Client: The site has a single aromatic residue, a phenylalanine, on a surface rich in acidic side chains. It belongs to a DUF4258 domain-containing protein from Alphaproteobacteria, and my binder is an antibody Fv, numbered sequentially along each chain.

Target: MKPIVFAPQAPFKIAQRRLWSTWVERCVRQPDWIENDPTDPTVERRFAVIPEHDARVLRVAVRETEREFFVISAFFDRGARKRHAAKHL

Starting design: VH: QVQLVESGGGVVQPGRSLRLSCASSGFKVINSSIHWVRQPPGKGLEWVAFIKIGRGGKYYSDSVKGRFTISRDNSKNTVYLQMNSLRAEDTALYYCARLVPDRFGSIALDYWGQGTLVTVSS VL: EIVLTQSPSSLSASVQDRVTITCRASQVVNKFTAWFQQKPGKAPKLLIYAASNLESGVPSRFRGSGSGTDFTLTISSLQPEDFATYYCQQYGTPSATFGGGTKVDIK

Consultant: That is the target's Phe70, on a strand. The structures and binding effects I describe are computed rather than measured, and may be mistaken.

Client: My colleague thinks heavy-chain P101I binds more poorly than the starting design. Is that predicted?

Consultant: No, it is predicted to bind more strongly. Pro101, in CDR-H3, rests against the target's Thr42, while isoleucine also reaches its Arg63. The branched hydrocarbon probably covers more of their nonpolar surface. This design becomes the incumbent, the base for further changes.

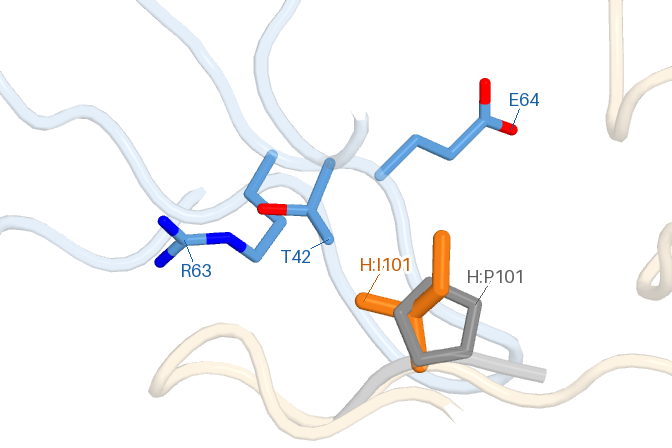
Heavy-chain P101I beside target Thr42, Arg63 and Glu64, with the old side chain gray, the new one orange and target residues blue. Each close-up shows one of several predicted models, with close polar atoms joined by dashes; a bond that most other predictions lack is treated as absent in the text.

Client: Does heavy-chain F27L+G54A reduce the hold on the target?

Consultant: Yes, the predicted hold is reduced. Phe27 in CDR-H1 grazes target Glu66, and leucine loses that touch. Position 54 in CDR-H2 skims target Glu64 either way. Heavy-chain Ser32 and Arg98 gain polar bonds to Glu66, so the contacts don't explain the decline. The incumbent stays.

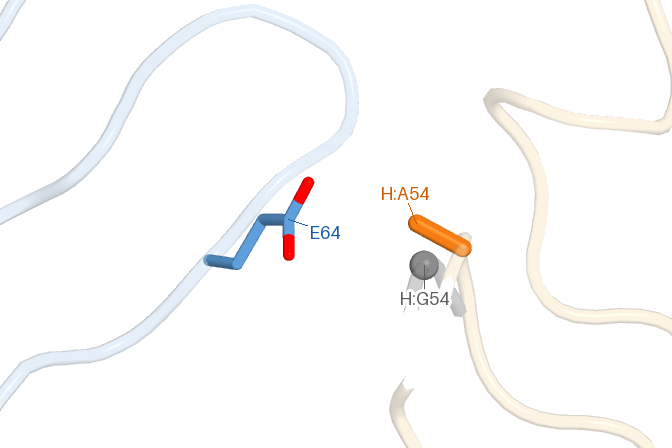
Heavy-chain G54A near target Glu64.

Client: Does heavy-chain R103Y lose or gain affinity relative to the incumbent?

Consultant: It loses predicted affinity. Arg103 in CDR-H3 hydrogen-bonds through its backbone to target Arg63, lies against Phe70 and Glu68, and forms a salt bridge with that glutamate. Tyrosine keeps the backbone bond and Phe70 but gives up Glu68, which likely accounts for the loss. Arginine stays.

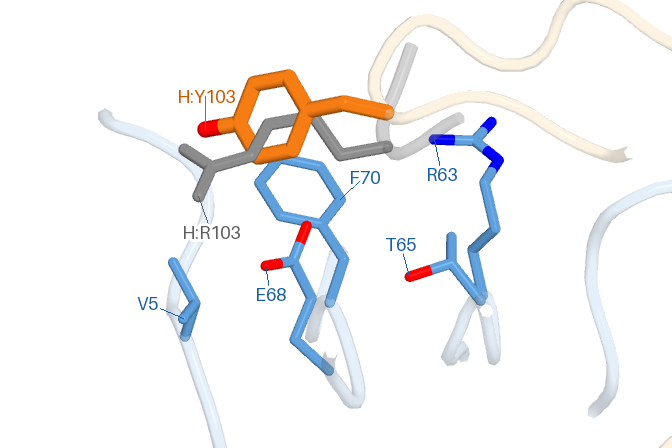
Heavy-chain R103Y among target Val5, Arg63, Thr65, Glu68 and Phe70.

Client: Tell me whether light-chain N30K gains or loses affinity.

Consultant: It gains predicted affinity and becomes the incumbent. Asn30 in CDR-L1 has no lasting contact, and lysine only brushes target Thr39, though its charge may suit that acidic loop. Light-chain Thr93 now meets target Asn36 and Pro41, and heavy-chain Lys52 settles against target Glu44, while heavy-chain Arg55 leaves target Ile34. The benefit may be indirect.

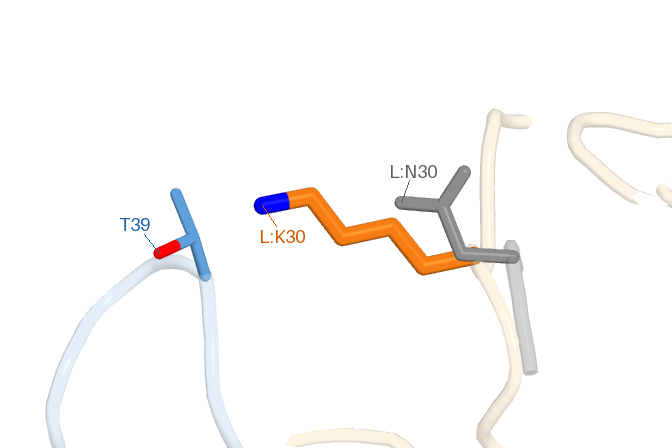
Light-chain N30K near target Thr39.

Client: Is my colleague's view that heavy-chain I53L+R55Y binds more poorly borne out?

Consultant: Yes, in the predictions. In CDR-H2, leucine covers target Glu64 and Thr65 just as isoleucine does. Tyrosine keeps arginine's contact with target Pro31 and adds a hydrogen bond to the target backbone at Arg29. Light-chain Lys30 also gains one, to the backbone of target Thr39. These gains leave the decline unexplained, and neither change is kept.

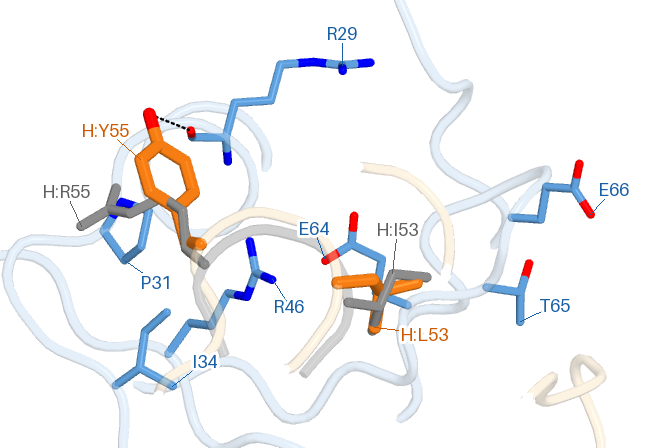
Heavy-chain I53L+R55Y with target Arg29, Pro31, Ile34, Glu64 and Thr65.

Client: Does heavy-chain D102N loosen the hold?

Consultant: Yes, the modelled hold is looser, so aspartate stays. Either residue at this CDR-H3 position only grazes target Arg63 and Thr65. Elsewhere, heavy-chain Lys52 stops packing against target Glu44, and light-chain Thr93 leaves target Asn36 and Pro41. The negative charge may help seat the loop near Arg63.

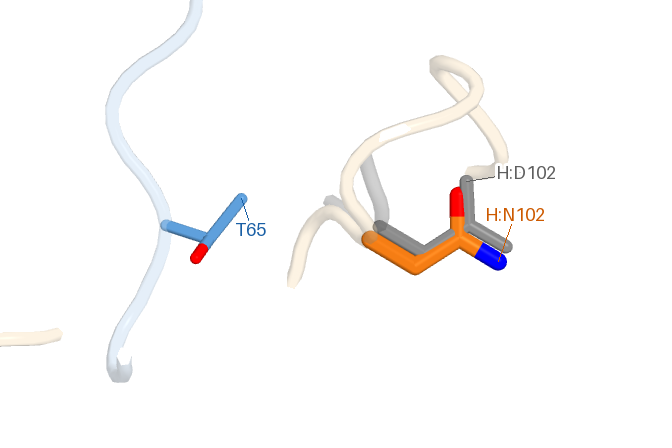
Heavy-chain D102N near target Thr65.

Client: Would heavy-chain R103G lose or gain affinity against the incumbent?

Consultant: It loses a great deal of predicted affinity and is set aside. The complex can't be placed reliably, so I have no new contacts to describe. Glycine removes the side chain that engages target Glu68 and Phe70, and may also make the loop floppier.

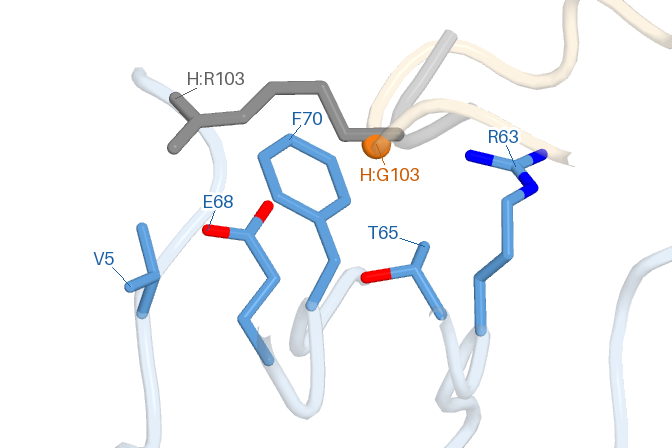
Heavy-chain R103G with target Arg63, Glu68 and Phe70.

Client: Tell me which way affinity moves with heavy-chain R103S.

Consultant: It falls sharply in the predictions. Serine retains the backbone bond to target Arg63, touches Phe70 and even hydrogen-bonds to Glu68. But the salt bridge and packing with Glu68 go, as does heavy-chain Lys52's packing on target Glu44. A short neutral side chain seems a poor substitute for arginine's reach and charge, so the incumbent stands.

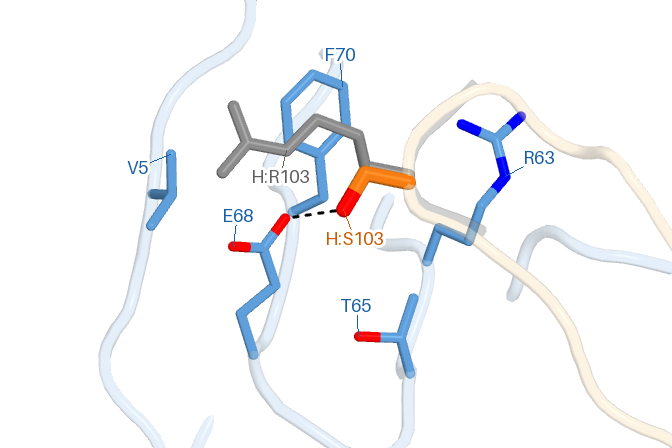
Heavy-chain R103S with target Arg63, Glu68 and Phe70.

Client: My colleague expects heavy-chain Y59S+R103K to bind more poorly. Do the predictions agree?

Consultant: Yes, it is predicted to bind far more poorly and is dropped. Tyr59 in CDR-H2 hydrogen-bonds to target Asn36, a contact the shorter serine loses. Lysine preserves the backbone bond to target Arg63 and the packing on Glu68 and Phe70, but forms no salt bridge despite its charge. Either loss could matter, and I can't apportion the blame.

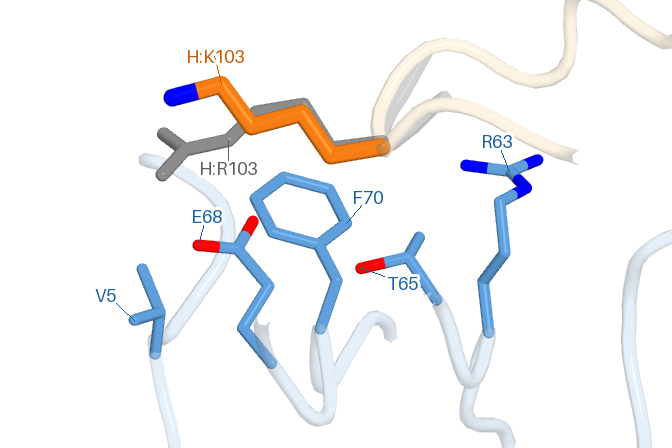
Heavy-chain R103K with target Arg63, Glu68 and Phe70.

Client: Is the hold reduced by heavy-chain D102R?

Consultant: Yes, the computed hold is reduced. Arginine, like aspartate, merely skims target Arg63 and Thr65, while packing is lost between heavy-chain Lys52 and target Glu44, and between light-chain Thr93 and target Pro41. Neutral and positive replacements both fare worse, suggesting a role for the negative charge. Aspartate remains.

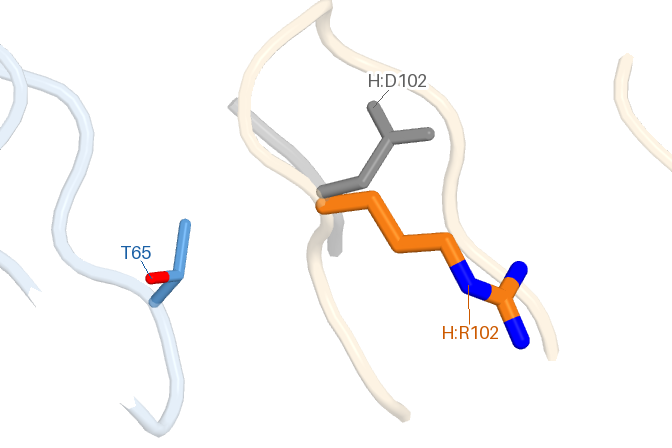
Heavy-chain D102R near target Thr65.

Client: Does heavy-chain R55Y alone lose or gain affinity?

Consultant: It loses predicted affinity, so arginine stays. Arginine lies against target Pro31, whereas this tyrosine only brushes Ile34. Light-chain Lys30 again bonds to the backbone of target Thr39, without rescuing the design. Both tyrosine designs remove a positive charge facing an acidic site, which may be the common cost.

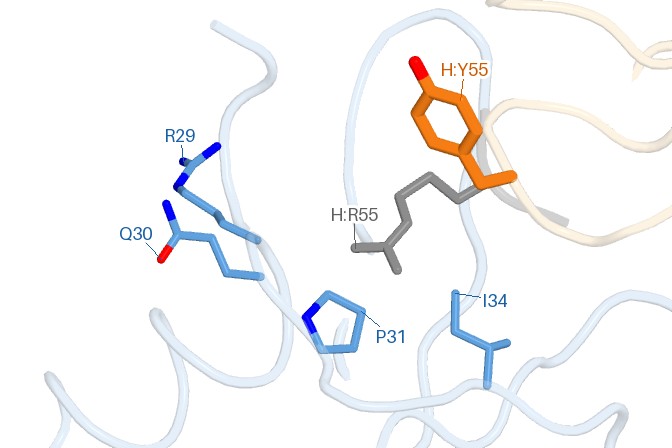
Heavy-chain R55Y with target Arg29, Gln30, Pro31 and Ile34.

Client: Tell me whether heavy-chain G56T gains or loses affinity.

Consultant: It loses predicted affinity and is not kept. Gly56 in CDR-H2 just reaches target Glu44, threonine makes no consistent contact, and light-chain Thr93 leaves target Asn36. Perhaps the loop needs a backbone shape that glycine adopts easily and a branched residue resists.

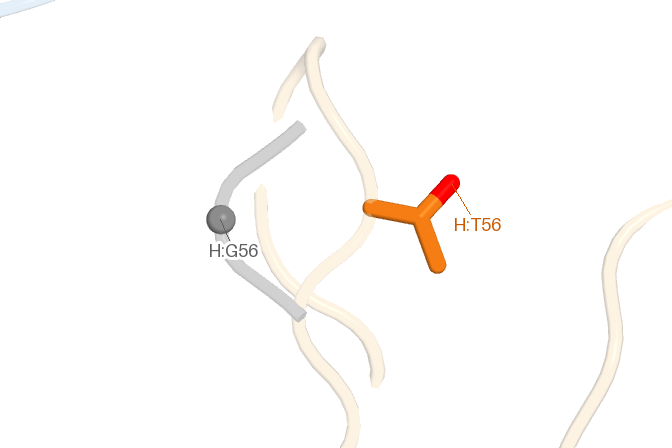
Heavy-chain G56T, with the old binder laid onto the new pose and no target residue close enough to draw.

Client: Is light-chain F32Q a poorer binder, as my colleague suspects?

Consultant: No, predicted binding is comparable. Phe32 in CDR-L1 lies against target Asp40 and Pro41, while glutamine only grazes Thr42. Light-chain Tyr91 takes up Pro41, and heavy-chain Arg55 regains target Ile34. Heavy-chain Lys52 trades target Glu44 for the Pro41 backbone, and heavy-chain Arg103 loses its packing on target Glu68. The shifts seem to cancel, and the incumbent stays.

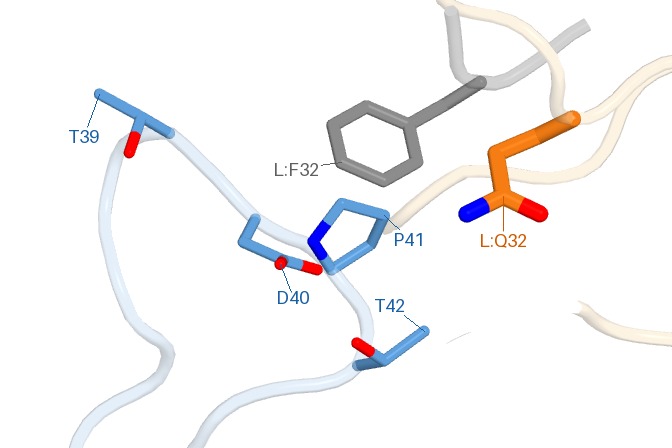
Light-chain F32Q beside target Thr39, Asp40, Pro41 and Thr42.

Client: Does heavy-chain S32Y+light-chain P94F weaken the hold?

Consultant: No, the predicted hold becomes firmer, making this the incumbent. Ser32 in CDR-H1 has no regular partner, but tyrosine reaches target Glu66, packing against it and donating a hydrogen bond. In CDR-L3, phenylalanine covers target Asn36, which proline only skims. Heavy-chain Ile107 gains target Pro41, heavy-chain Arg55 meets target Ile34, and light-chain Thr93 exchanges Pro41 for a bond to the target's Asp37 backbone. Heavy-chain Lys52 loses target Glu44, salt bridge included. The larger rings plausibly fill gaps, though neither can be credited alone.

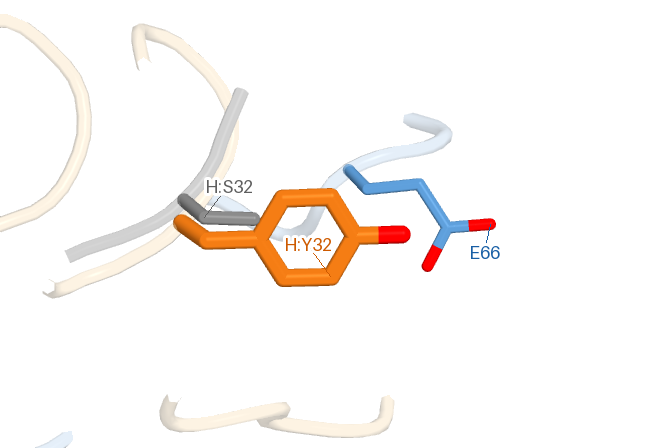
Heavy-chain S32Y beside target Glu66.

Client: Would heavy-chain N31D+I53L lose or gain affinity?

Consultant: Neither, as far as the predictions show. Aspartate turns Asn31's hydrogen bond with target Lys2 into a salt bridge and still touches Glu66. Leucine keeps target Glu64 and Thr65. However, heavy-chain Tyr32 loses its bond to Glu66 and heavy-chain Ile107 leaves target Pro41, possibly offsetting the new charge pair. The incumbent stands.

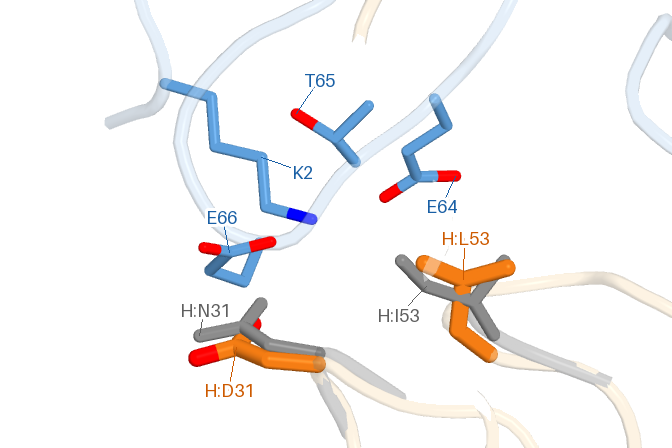
Heavy-chain N31D+I53L with target Lys2, Glu64, Thr65 and Glu66.

Client: Tell me whether heavy-chain N31Y+G105D gains or loses affinity.

Consultant: It loses predicted affinity by a wide margin and is discarded. Tyrosine lies against target Lys2 and Glu66 but lacks asparagine's hydrogen bond. Gly105 in CDR-H3 grazes target Thr42 and Arg63, whereas aspartate presses on Thr42 and brings its charge close to target Asp40. Heavy-chain Gly56 gains a backbone bond to target Asn36, and light-chain Phe94 reaches target Pro38. Repulsion is a plausible cause, but the lost hydrogen bond may contribute.

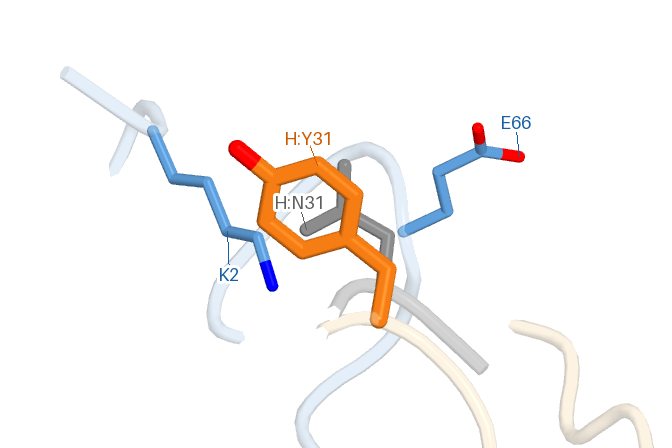
Heavy-chain N31Y beside target Lys2 and Glu66.

Client: My colleague thinks heavy-chain S106P binds more poorly than the incumbent. What is your opinion?

Consultant: The predictions side with your colleague, so serine stays. Ser106 in CDR-H3 has no steady partner. Proline meets target Thr42, but heavy-chain Ile107 loses that residue and Pro41, and light-chain Phe32 leaves target Asp40. Heavy-chain Lys52 bonds to target Glu44 and the Pro41 backbone, and light-chain Phe94 reaches Pro41, apparently without compensating. Proline's rigid ring may reshape the loop unfavorably.

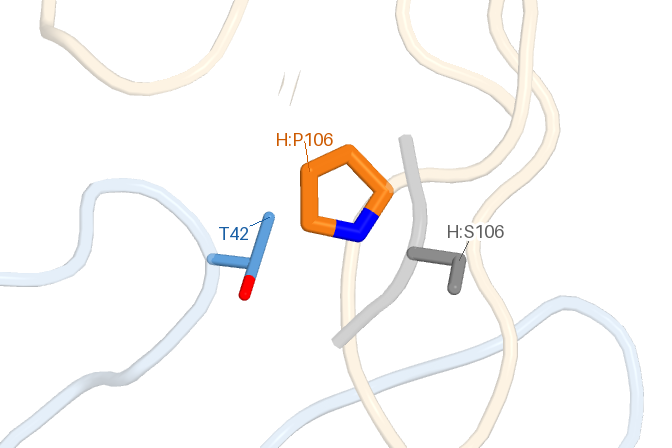
Heavy-chain S106P beside target Thr42.

Client: Does light-chain T93S reduce the hold?

Consultant: No, the predicted hold is about the same. Both residues hydrogen-bond to the backbone of target Asp37. Serine replaces threonine's packing on target Asn36 with a backbone hydrogen bond and also touches Pro38. The methyl group seems dispensable, but the incumbent keeps threonine.

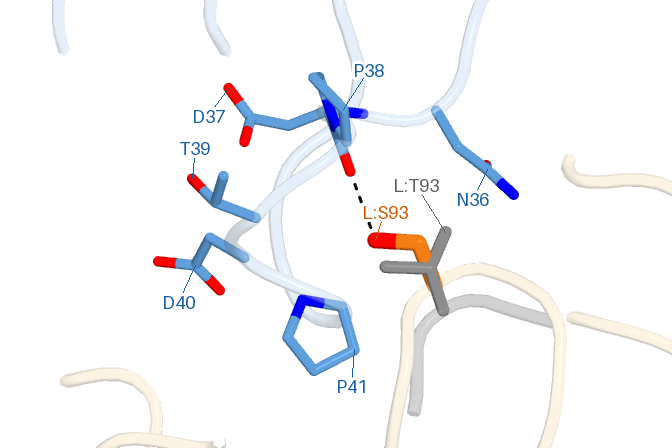
Light-chain T93S along the target stretch from Asn36 to Pro41.

Client: Which design is best overall?

Consultant: The one carrying heavy-chain S32Y+P101I and light-chain N30K+P94F. It is predicted to bind far better than the starting design, with a confidently modelled interface.

Final design: VH: QVQLVESGGGVVQPGRSLRLSCASSGFKVINYSIHWVRQPPGKGLEWVAFIKIGRGGKYYSDSVKGRFTISRDNSKNTVYLQMNSLRAEDTALYYCARLVIDRFGSIALDYWGQGTLVTVSS VL: EIVLTQSPSSLSASVQDRVTITCRASQVVKKFTAWFQQKPGKAPKLLIYAASNLESGVPSRFRGSGSGTDFTLTISSLQPEDFATYYCQQYGTFSATFGGGTKVDIK

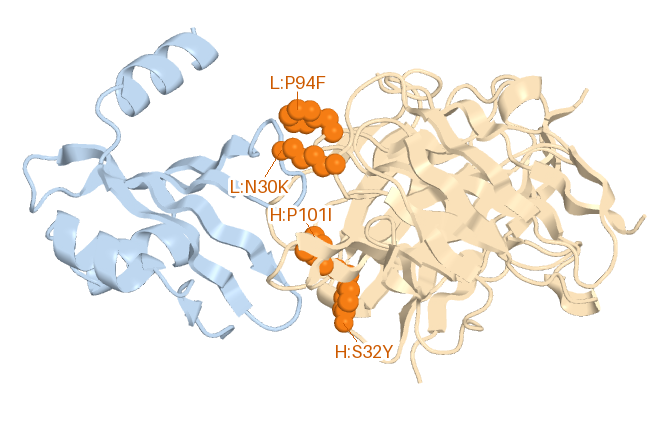
The whole final complex, with the target pale blue, the binder pale orange and side chains that differ from the start as orange spheres.

Client: What does this target want from a binder?

Consultant: Above all, the predictions favor arginine at heavy-chain 103, pairing with target Glu68 while lying against Phe70. They favor isoleucine at heavy-chain 101, over target Thr42 and Arg63, and lysine at light-chain 30. As a pair, they favor tyrosine at heavy-chain 32, facing target Glu66, and phenylalanine at light-chain 94, facing target Asn36.

Around these, heavy-chain Lys52 and Tyr59 hydrogen-bond to target Asn36, and heavy-chain Ile107 covers target Pro41 and Thr42. Heavy-chain 31 seems to suit a polar partner for target Lys2, heavy-chain 53 an aliphatic side chain, and light-chain 93 a small hydroxyl residue. Light-chain 32 tolerates glutamine.

The predictions argue against replacing heavy-chain Arg103, Arg55, Gly56 or Asp102, although the latter two hardly touch the target. They also discourage proline at heavy-chain 106 and, more tentatively, a negative charge at heavy-chain 105, close to the target's Asp40.